Nanobody mutations at a helix and strand surface of a PqqD family protein

A phenylalanine projected from a helix of the target, a PqqD family protein from Eubacteriales, among leucines and isoleucines beside a β-strand. A nanobody was designed against this site. All structures and binding effects described here were computed, not measured.

Target sequence: MKVKSGLMLREIAGEWVVVPLGARVVELNGIITLTESGAFLWRLLEKGAEENELTAALLKEYDIDEATARSDIGRFLDTIRQNSLCEAEVAKEAGEVK

Starting nanobody: EVQLQASGGGLVQAGGSLRLSCAASGSTFSIISSAWYRQSPGKERELVAKSKDGITNYADSVKGRFTISNDAAKNTVDLQMNSLKPEDTAVYYCNARFGDDADPYLKTLLVWGQGTQVTVSS

Structure prediction before any mutation:
Amino acid sequence: MKVKSGLMLREIAGEWVVVPLGARVVELNGIITLTESGAFLWRLLEKGAEENELTAALLKEYDIDEATARSDIGRFLDTIRQNSLCEAEVAKEAGEVK
Amino acid sequence: EVQLQASGGGLVQAGGSLRLSCAASGSTFSIISSAWYRQSPGKERELVAKSKDGITNYADSVKGRFTISNDAAKNTVDLQMNSLKPEDTAVYYCNARFGDDADPYLKTLLVWGQGTQVTVSS
């Protein structure tokens, strides 16, 4: 998965926010606020990353159990898909995501 | 996706009442704060009512007549409008900020709903 261009991640007053720019304003009538770990995952998604890659990176940076990380990342990615915040996925989930 | 759907608008006589409802769908997150705005033809959109952390605020023009409420369990944002006047005629819009303190990645999502028409006849 790769998040769409024109979604700007910024740190404002100690908060991480994603703000739509230009044409993206039409697609998202709102603003997202992320945690620090949410912003960490978002930066990986800006370059493109699969669920297993996100999980591995999160486990390396944070003290969290793998089952919790996988469940939470899956929900996070579902939210991104549901709000049309990602590029069209070429393989379209060729592998199964839990 | 997270969406807000406004309903409850319509035509009502002056002195009457309406209850607007803005229902959230597509999210397990609770509503943390909410607001209602209105826009009359040829005028700017104005804040009517807002609610955050049990604290409510109202525009002077509606104070004592309108009541904002939200039900976190039902994910609805409601506006009870009593003693309606022709000057209350407008398109009414809601917004809500959704969140879950336990979510490790996404703190909040602020979303705007579509408008609903309220017409108050004399």

Both chains are numbered sequentially, without an antibody numbering scheme. The phenylalanine was target F76, and the nanobody's CDR3 ran along target I31 to T35, pairing backbone to backbone. Every mutation was in the nanobody, and each mutant was built on and compared with the reference, the best design so far.

The first mutant was R97H+K107T+L109K. K107 had formed a salt bridge with target E15 and lain along T33 to T35, while R97 and L109 only grazed the strand. The mutant was expected to be a weaker binder, and no reliable complex emerged. Losing the salt bridge or placing a charge near target I31 and I32 may have contributed.

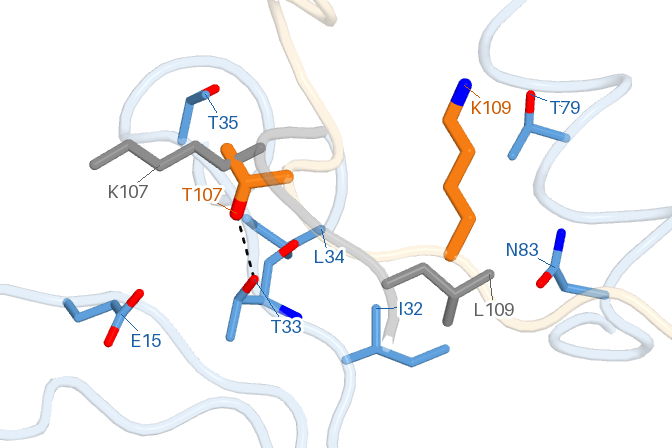
K107T and L109K near target E15, I32 and T33, with old side chains gray, new ones orange and target residues blue. Only one of the repeated predictions is pictured each time, with dashes for its possible hydrogen bonds; a bond that most other predictions lack is treated as absent in the text.

L109S changed only the leucine that brushed target I31, I32 and N83. Computed binding went down sharply, leaving the docking uncertain. Despite its light contacts, the leucine probably provided nonpolar cover that a small, polar serine could not.

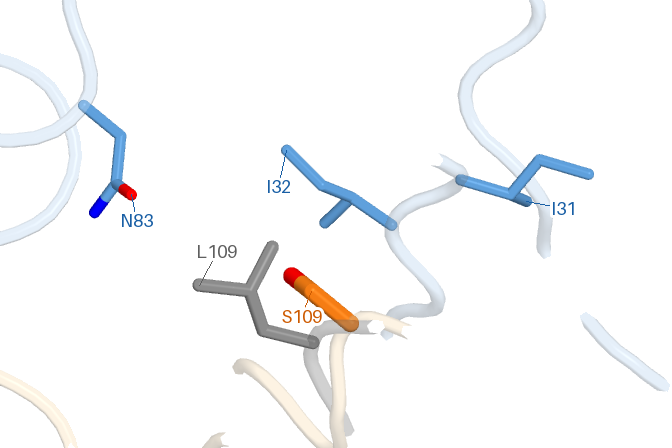
L109S beside target I31, I32 and N83.

Y105T+L106M+T108G altered three neighbors. Y105 had filled a pocket of target S37, G38, L41, L58, D72, I73 and F76; L106 had rested on target I32 and L34; and T108 had hydrogen-bonded to target T33. The combination was predicted to destabilize the complex and gave no dependable structure. Threonine was plausibly too short for the pocket, though the effects were inseparable.

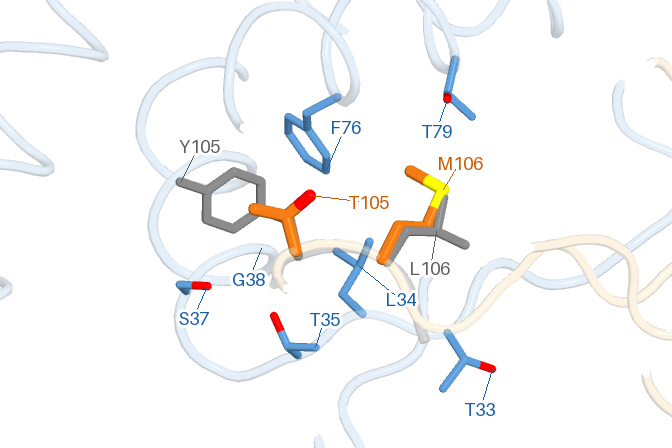
Y105T and L106M near target L34, S37, G38 and F76.

Y105F removed just the hydroxyl from the ring in that pocket. The mutant was expected to be a stronger binder and became the reference. Phenylalanine kept the same packing partners and both backbone hydrogen bonds to target T35. The largely nonpolar pocket probably favored a ring without a polar group to bury.

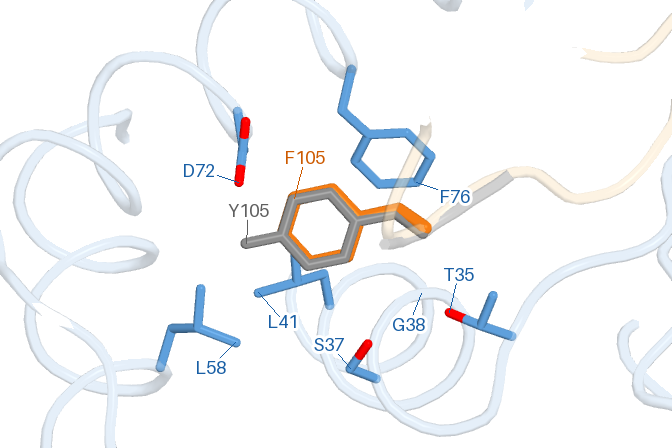
Y105F among target G38, L41, L58 and F76.

V111Y enlarged a valine that skimmed target N29 and G30. This was expected to hurt considerably. The tyrosine packed against both and hydrogen-bonded to target N83, but nanobody K107 lost its salt bridge and W112 stopped packing on target N29. The larger ring may have shifted the loop.

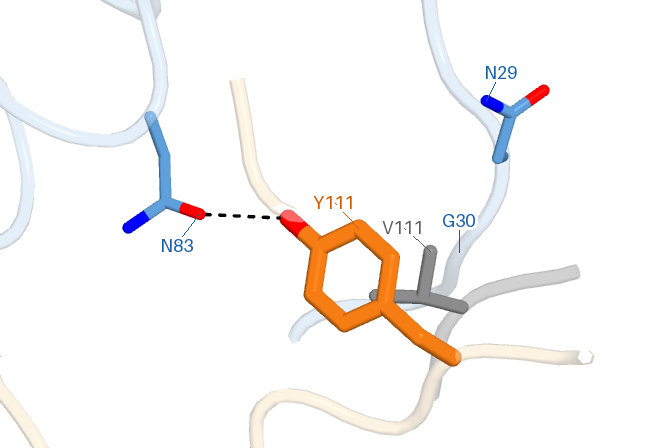
V111Y beside target N29, G30 and N83.

In F29Y+D103V+L109Y, the original F29 had leaned on target T79, D103 had grazed target T35, and L109 had lain loosely by target I31 and I32. Computed binding fell steeply, with no trustworthy placement. Tyrosine may have been too bulky at 109, but it was not tested alone.

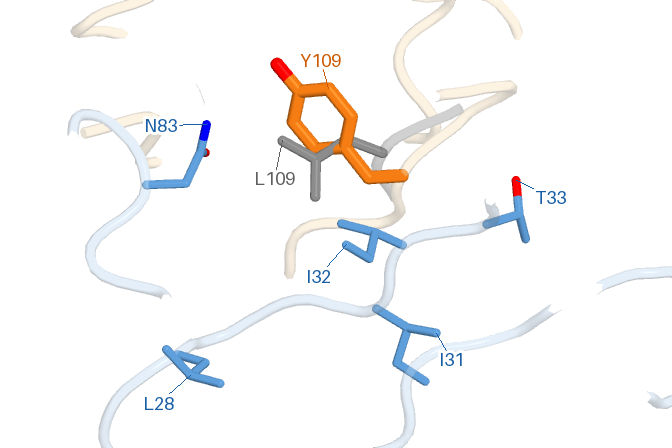
L109Y near target L28, I31, I32 and N83.

G26E+F29S+L106R replaced a glycine at the edge of target Q82, the ring on target T79 and the leucine on target I32 and L34. The mutant was expected to be a much weaker binder and could not be docked reliably. Exchanging two hydrophobic contacts for polar or charged groups was a likely cause.

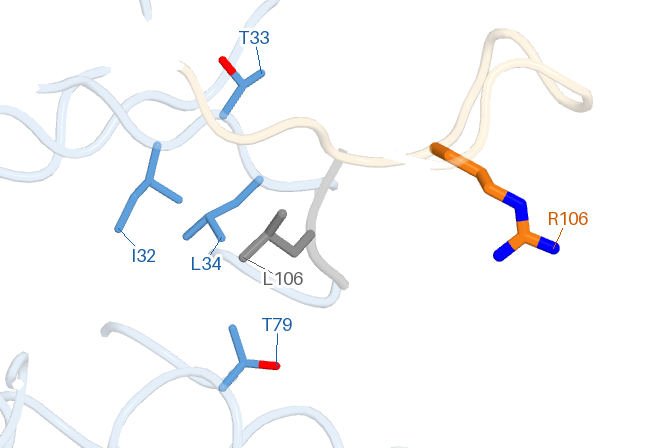
L106R, laid onto the reference pose, near target I32, L34 and T79.

T108I changed a threonine that bonded to target T33 through both backbone and side chain. It was predicted to destabilize the complex. Only the backbone bond survived, suggesting that a small hydroxyl-bearing residue suited this polar neighbor better than a larger hydrocarbon.

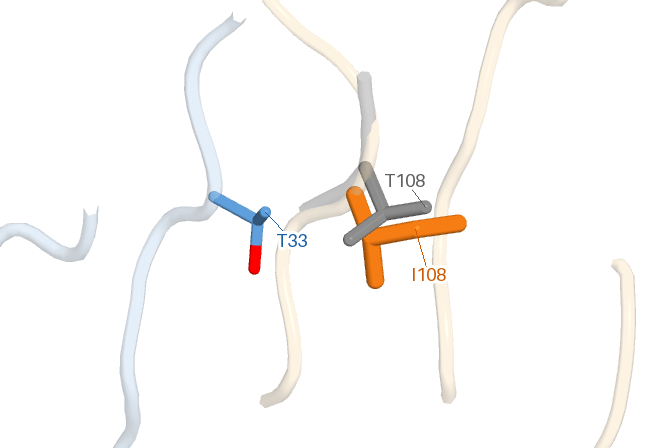
T108I opposite target T33.

L106A shortened the leucine lying on target I32 and L34. Computed binding went down. Alanine touched target I32 and F76 but not L34, and although nanobody L109 gained packing on target N83, W112 lost its backbone bond to target N29. A methyl group probably left this hydrophobic patch underfilled.

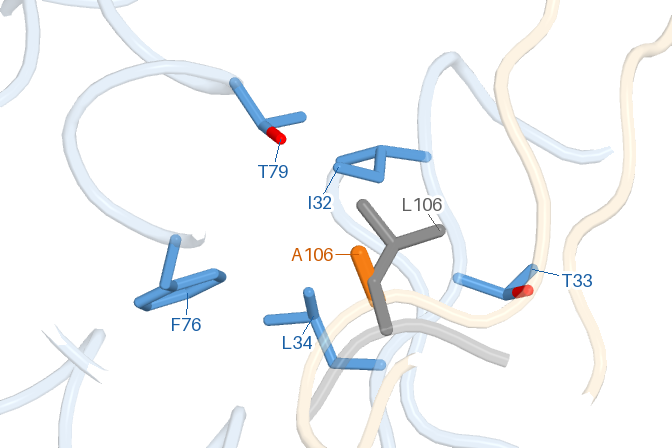
L106A near target I32, L34 and F76.

P104R+L106E+L110F changed that leucine again, along with P104, which packed on target D72 and made backbone bonds to T35 and S37, and L110, which paired with target I31. Together they were expected to hurt badly, and the binding geometry was unresolved. A carboxylate at 106 would be poorly matched to nonpolar surroundings, although either other mutation could also have mattered.

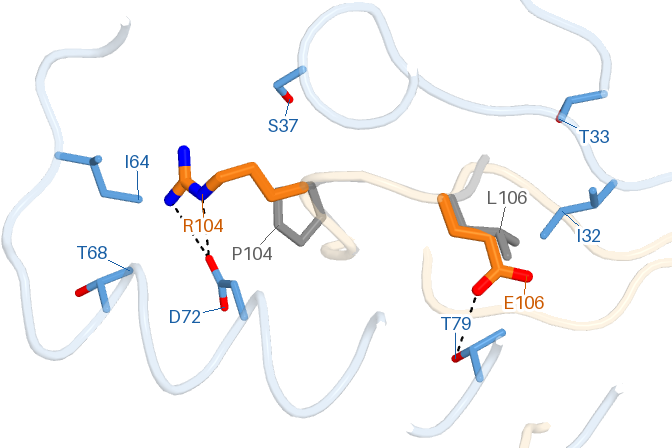
P104R and L106E near target I32, S37 and D72.

F105N+K107H+T108Y replaced the pocket ring, the lysine paired with target E15 and the threonine on target T33. The mutant was predicted to destabilize the complex severely, and no convincing arrangement was found. Asparagine seemed too small and polar for the pocket, but its share of the loss was unknown.

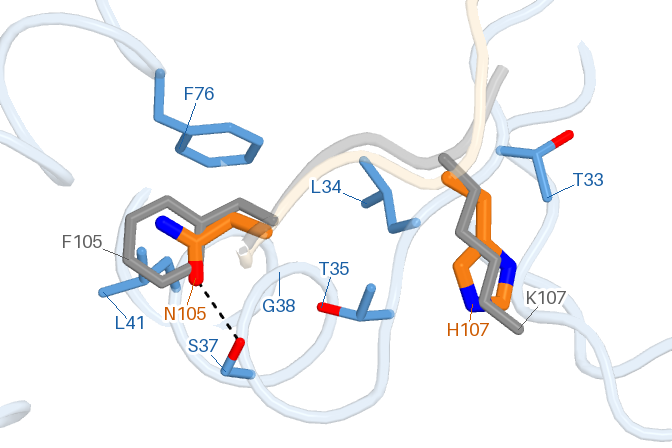
F105N and K107H near target T33, T35, L41 and F76.

R97L+A102R+L109I involved lightly engaged positions: R97 had grazed target T33, A102 had no lasting contact, and L109 had brushed target L28, I31, I32 and N83. Computed binding went up, and all three mutations were carried forward. I109 packed on target I32, R102 just reached target R75, and L97 made no persistent contact, while W112 lost its packing on target N29. A β-branched isoleucine may have suited the strand, but none of the three was isolated.

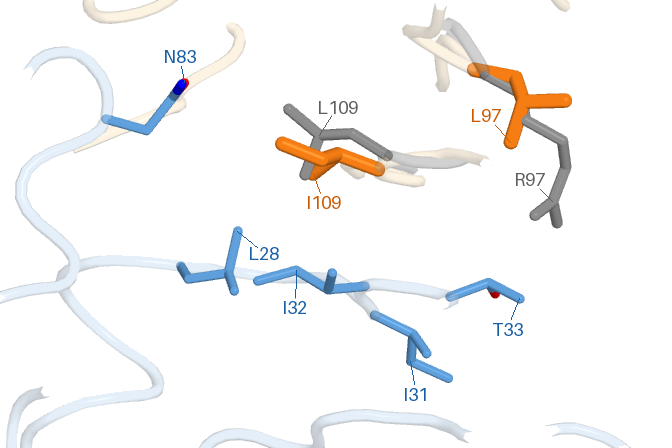
L109I and R97L near target I31, I32 and T33.

D100W put a large ring in place of an aspartate with no regular target partner. The mutant was expected to be a far weaker binder. Tryptophan packed on target T79, as did nanobody L106, which lost target I32. The added bulk may have pulled the loop out of its fit.

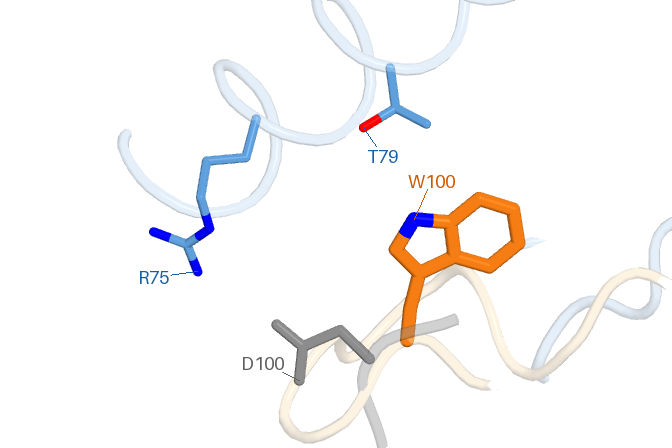
D100W near target R75 and T79.

P104S replaced the proline against target D72. Computed binding was essentially unchanged, and proline was kept. Serine retained the packing and the backbone bond to target T35, and a new hydrogen bond to D72 perhaps offset the one lost to S37.

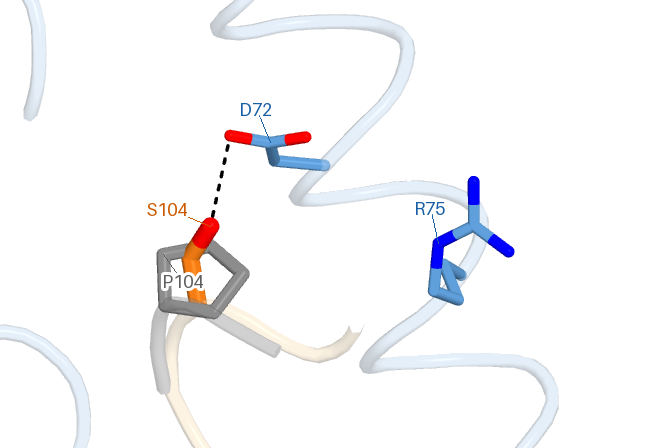
P104S beside target D72 and R75.

T28N+F29L+K107R changed two CDR1 residues, T28 near target Q82 and F29 on target T79, together with the lysine bridging to target E15. The set was predicted to stabilize the complex and became the reference. N28 packed on target Q82, L29 packed on target T79 and N83, and both S27 and N28 hydrogen-bonded to N83. Nanobody L106 also gained target T79, and I109 gained N83. R107 kept its backbone bond to target T33 but made no salt bridge. Closer contact around target N83 may have outweighed that loss.

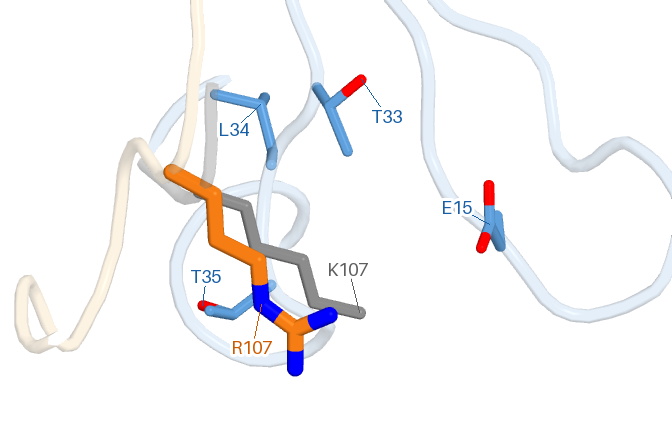
K107R near target E15, T33, L34 and T35.

In L106A+R107K+T108S, the original leucine had now spanned target I32, L34, F76 and T79, while R107 and T108 had paired with the backbone of target T33. Computed binding dropped greatly. K107 packed more widely and S108 added a hydrogen bond to target T33, but A106 lost target L34 and T79. Nanobody E1 also lost target E27 and S84, and S27 its bond to target N83. Given the earlier L106A result, the shortened side chain probably contributed.

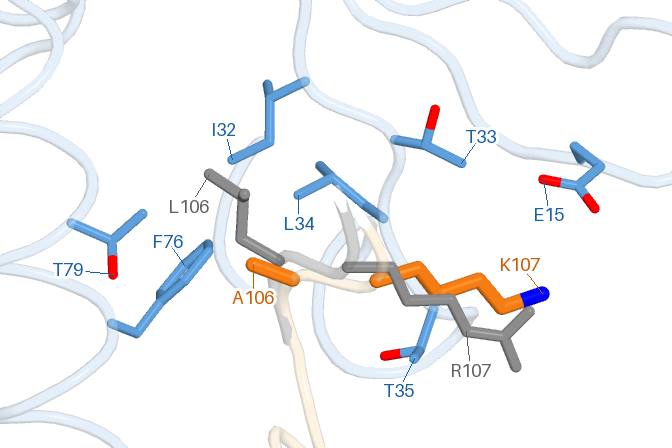
L106A and R107K near target I32, T33, L34 and F76.

S27F+L29M+F105W replaced the serine bonded to target N83, the leucine on target T79 and N83, and the pocket phenylalanine. This was expected to hurt substantially. W105 stayed in the pocket but lost target I73, F27 only grazed target N83, M29 made no lasting contact, and N28 let go of target Q82 and N83. The loosened CDR1 may have mattered as much as the larger ring.

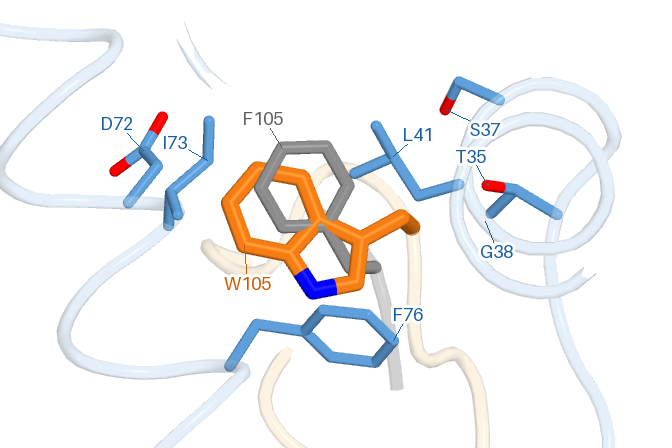
F105W among target L41, D72, I73 and F76.

S27Y+F105G+L106A changed the same serine and the two residues that packed on target F76. The mutant was expected to be a much weaker binder, with no credible bound structure. Stripping both hydrophobic side chains probably removed the core of the interface.

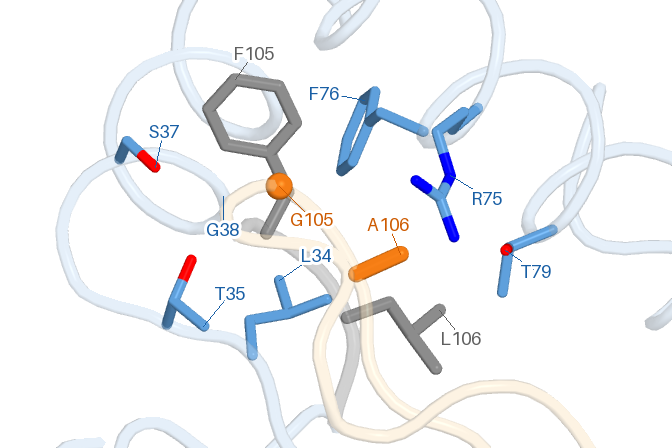
F105G and L106A near target L34, G38, F76 and T79.

The best design carried T28N+F29L+R97L+A102R+Y105F+K107R+L109I. It was predicted to bind far more strongly than the starting nanobody, with a confidently modelled interface.

Final sequence: EVQLQASGGGLVQAGGSLRLSCAASGSNLSIISSAWYRQSPGKERELVAKSKDGITNYADSVKGRFTISNDAAKNTVDLQMNSLKPEDTAVYYCNALFGDDRDPFLRTILVWGQGTQVTVSS

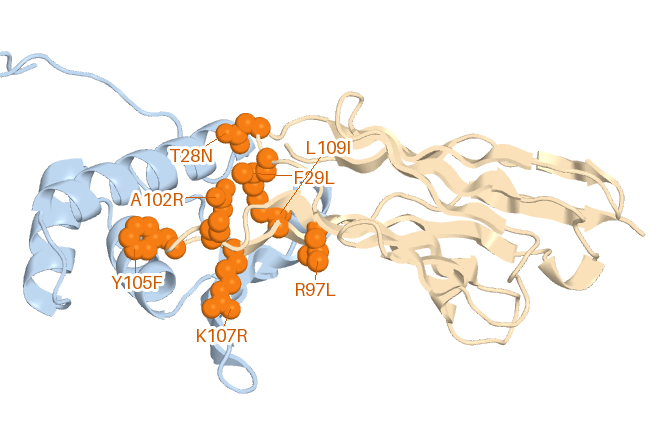
The final complex, with the target pale blue, the nanobody pale orange and side chains that differ from the start as orange spheres.

For this target, the predictions favored phenylalanine at nanobody position 105, in the pocket lined by target L41, L58, I73 and F76, with leucine at 106 and isoleucine or leucine at 109 covering target I32. They favored keeping the CDR3 backbone paired with target I31, T33 and T35, with threonine at 108 and proline or serine at 104. The best CDR1 offered S27 and N28 as polar partners for target N83, and L29 for target T79, while the salt bridge from 107 to target E15 appeared dispensable. They disfavored shrinking 106, serine at 109, isoleucine at 108 and large aromatics at 100 or 111. Small or polar residues at 105 and charges at 106 also fared poorly, although these were tried only in combinations.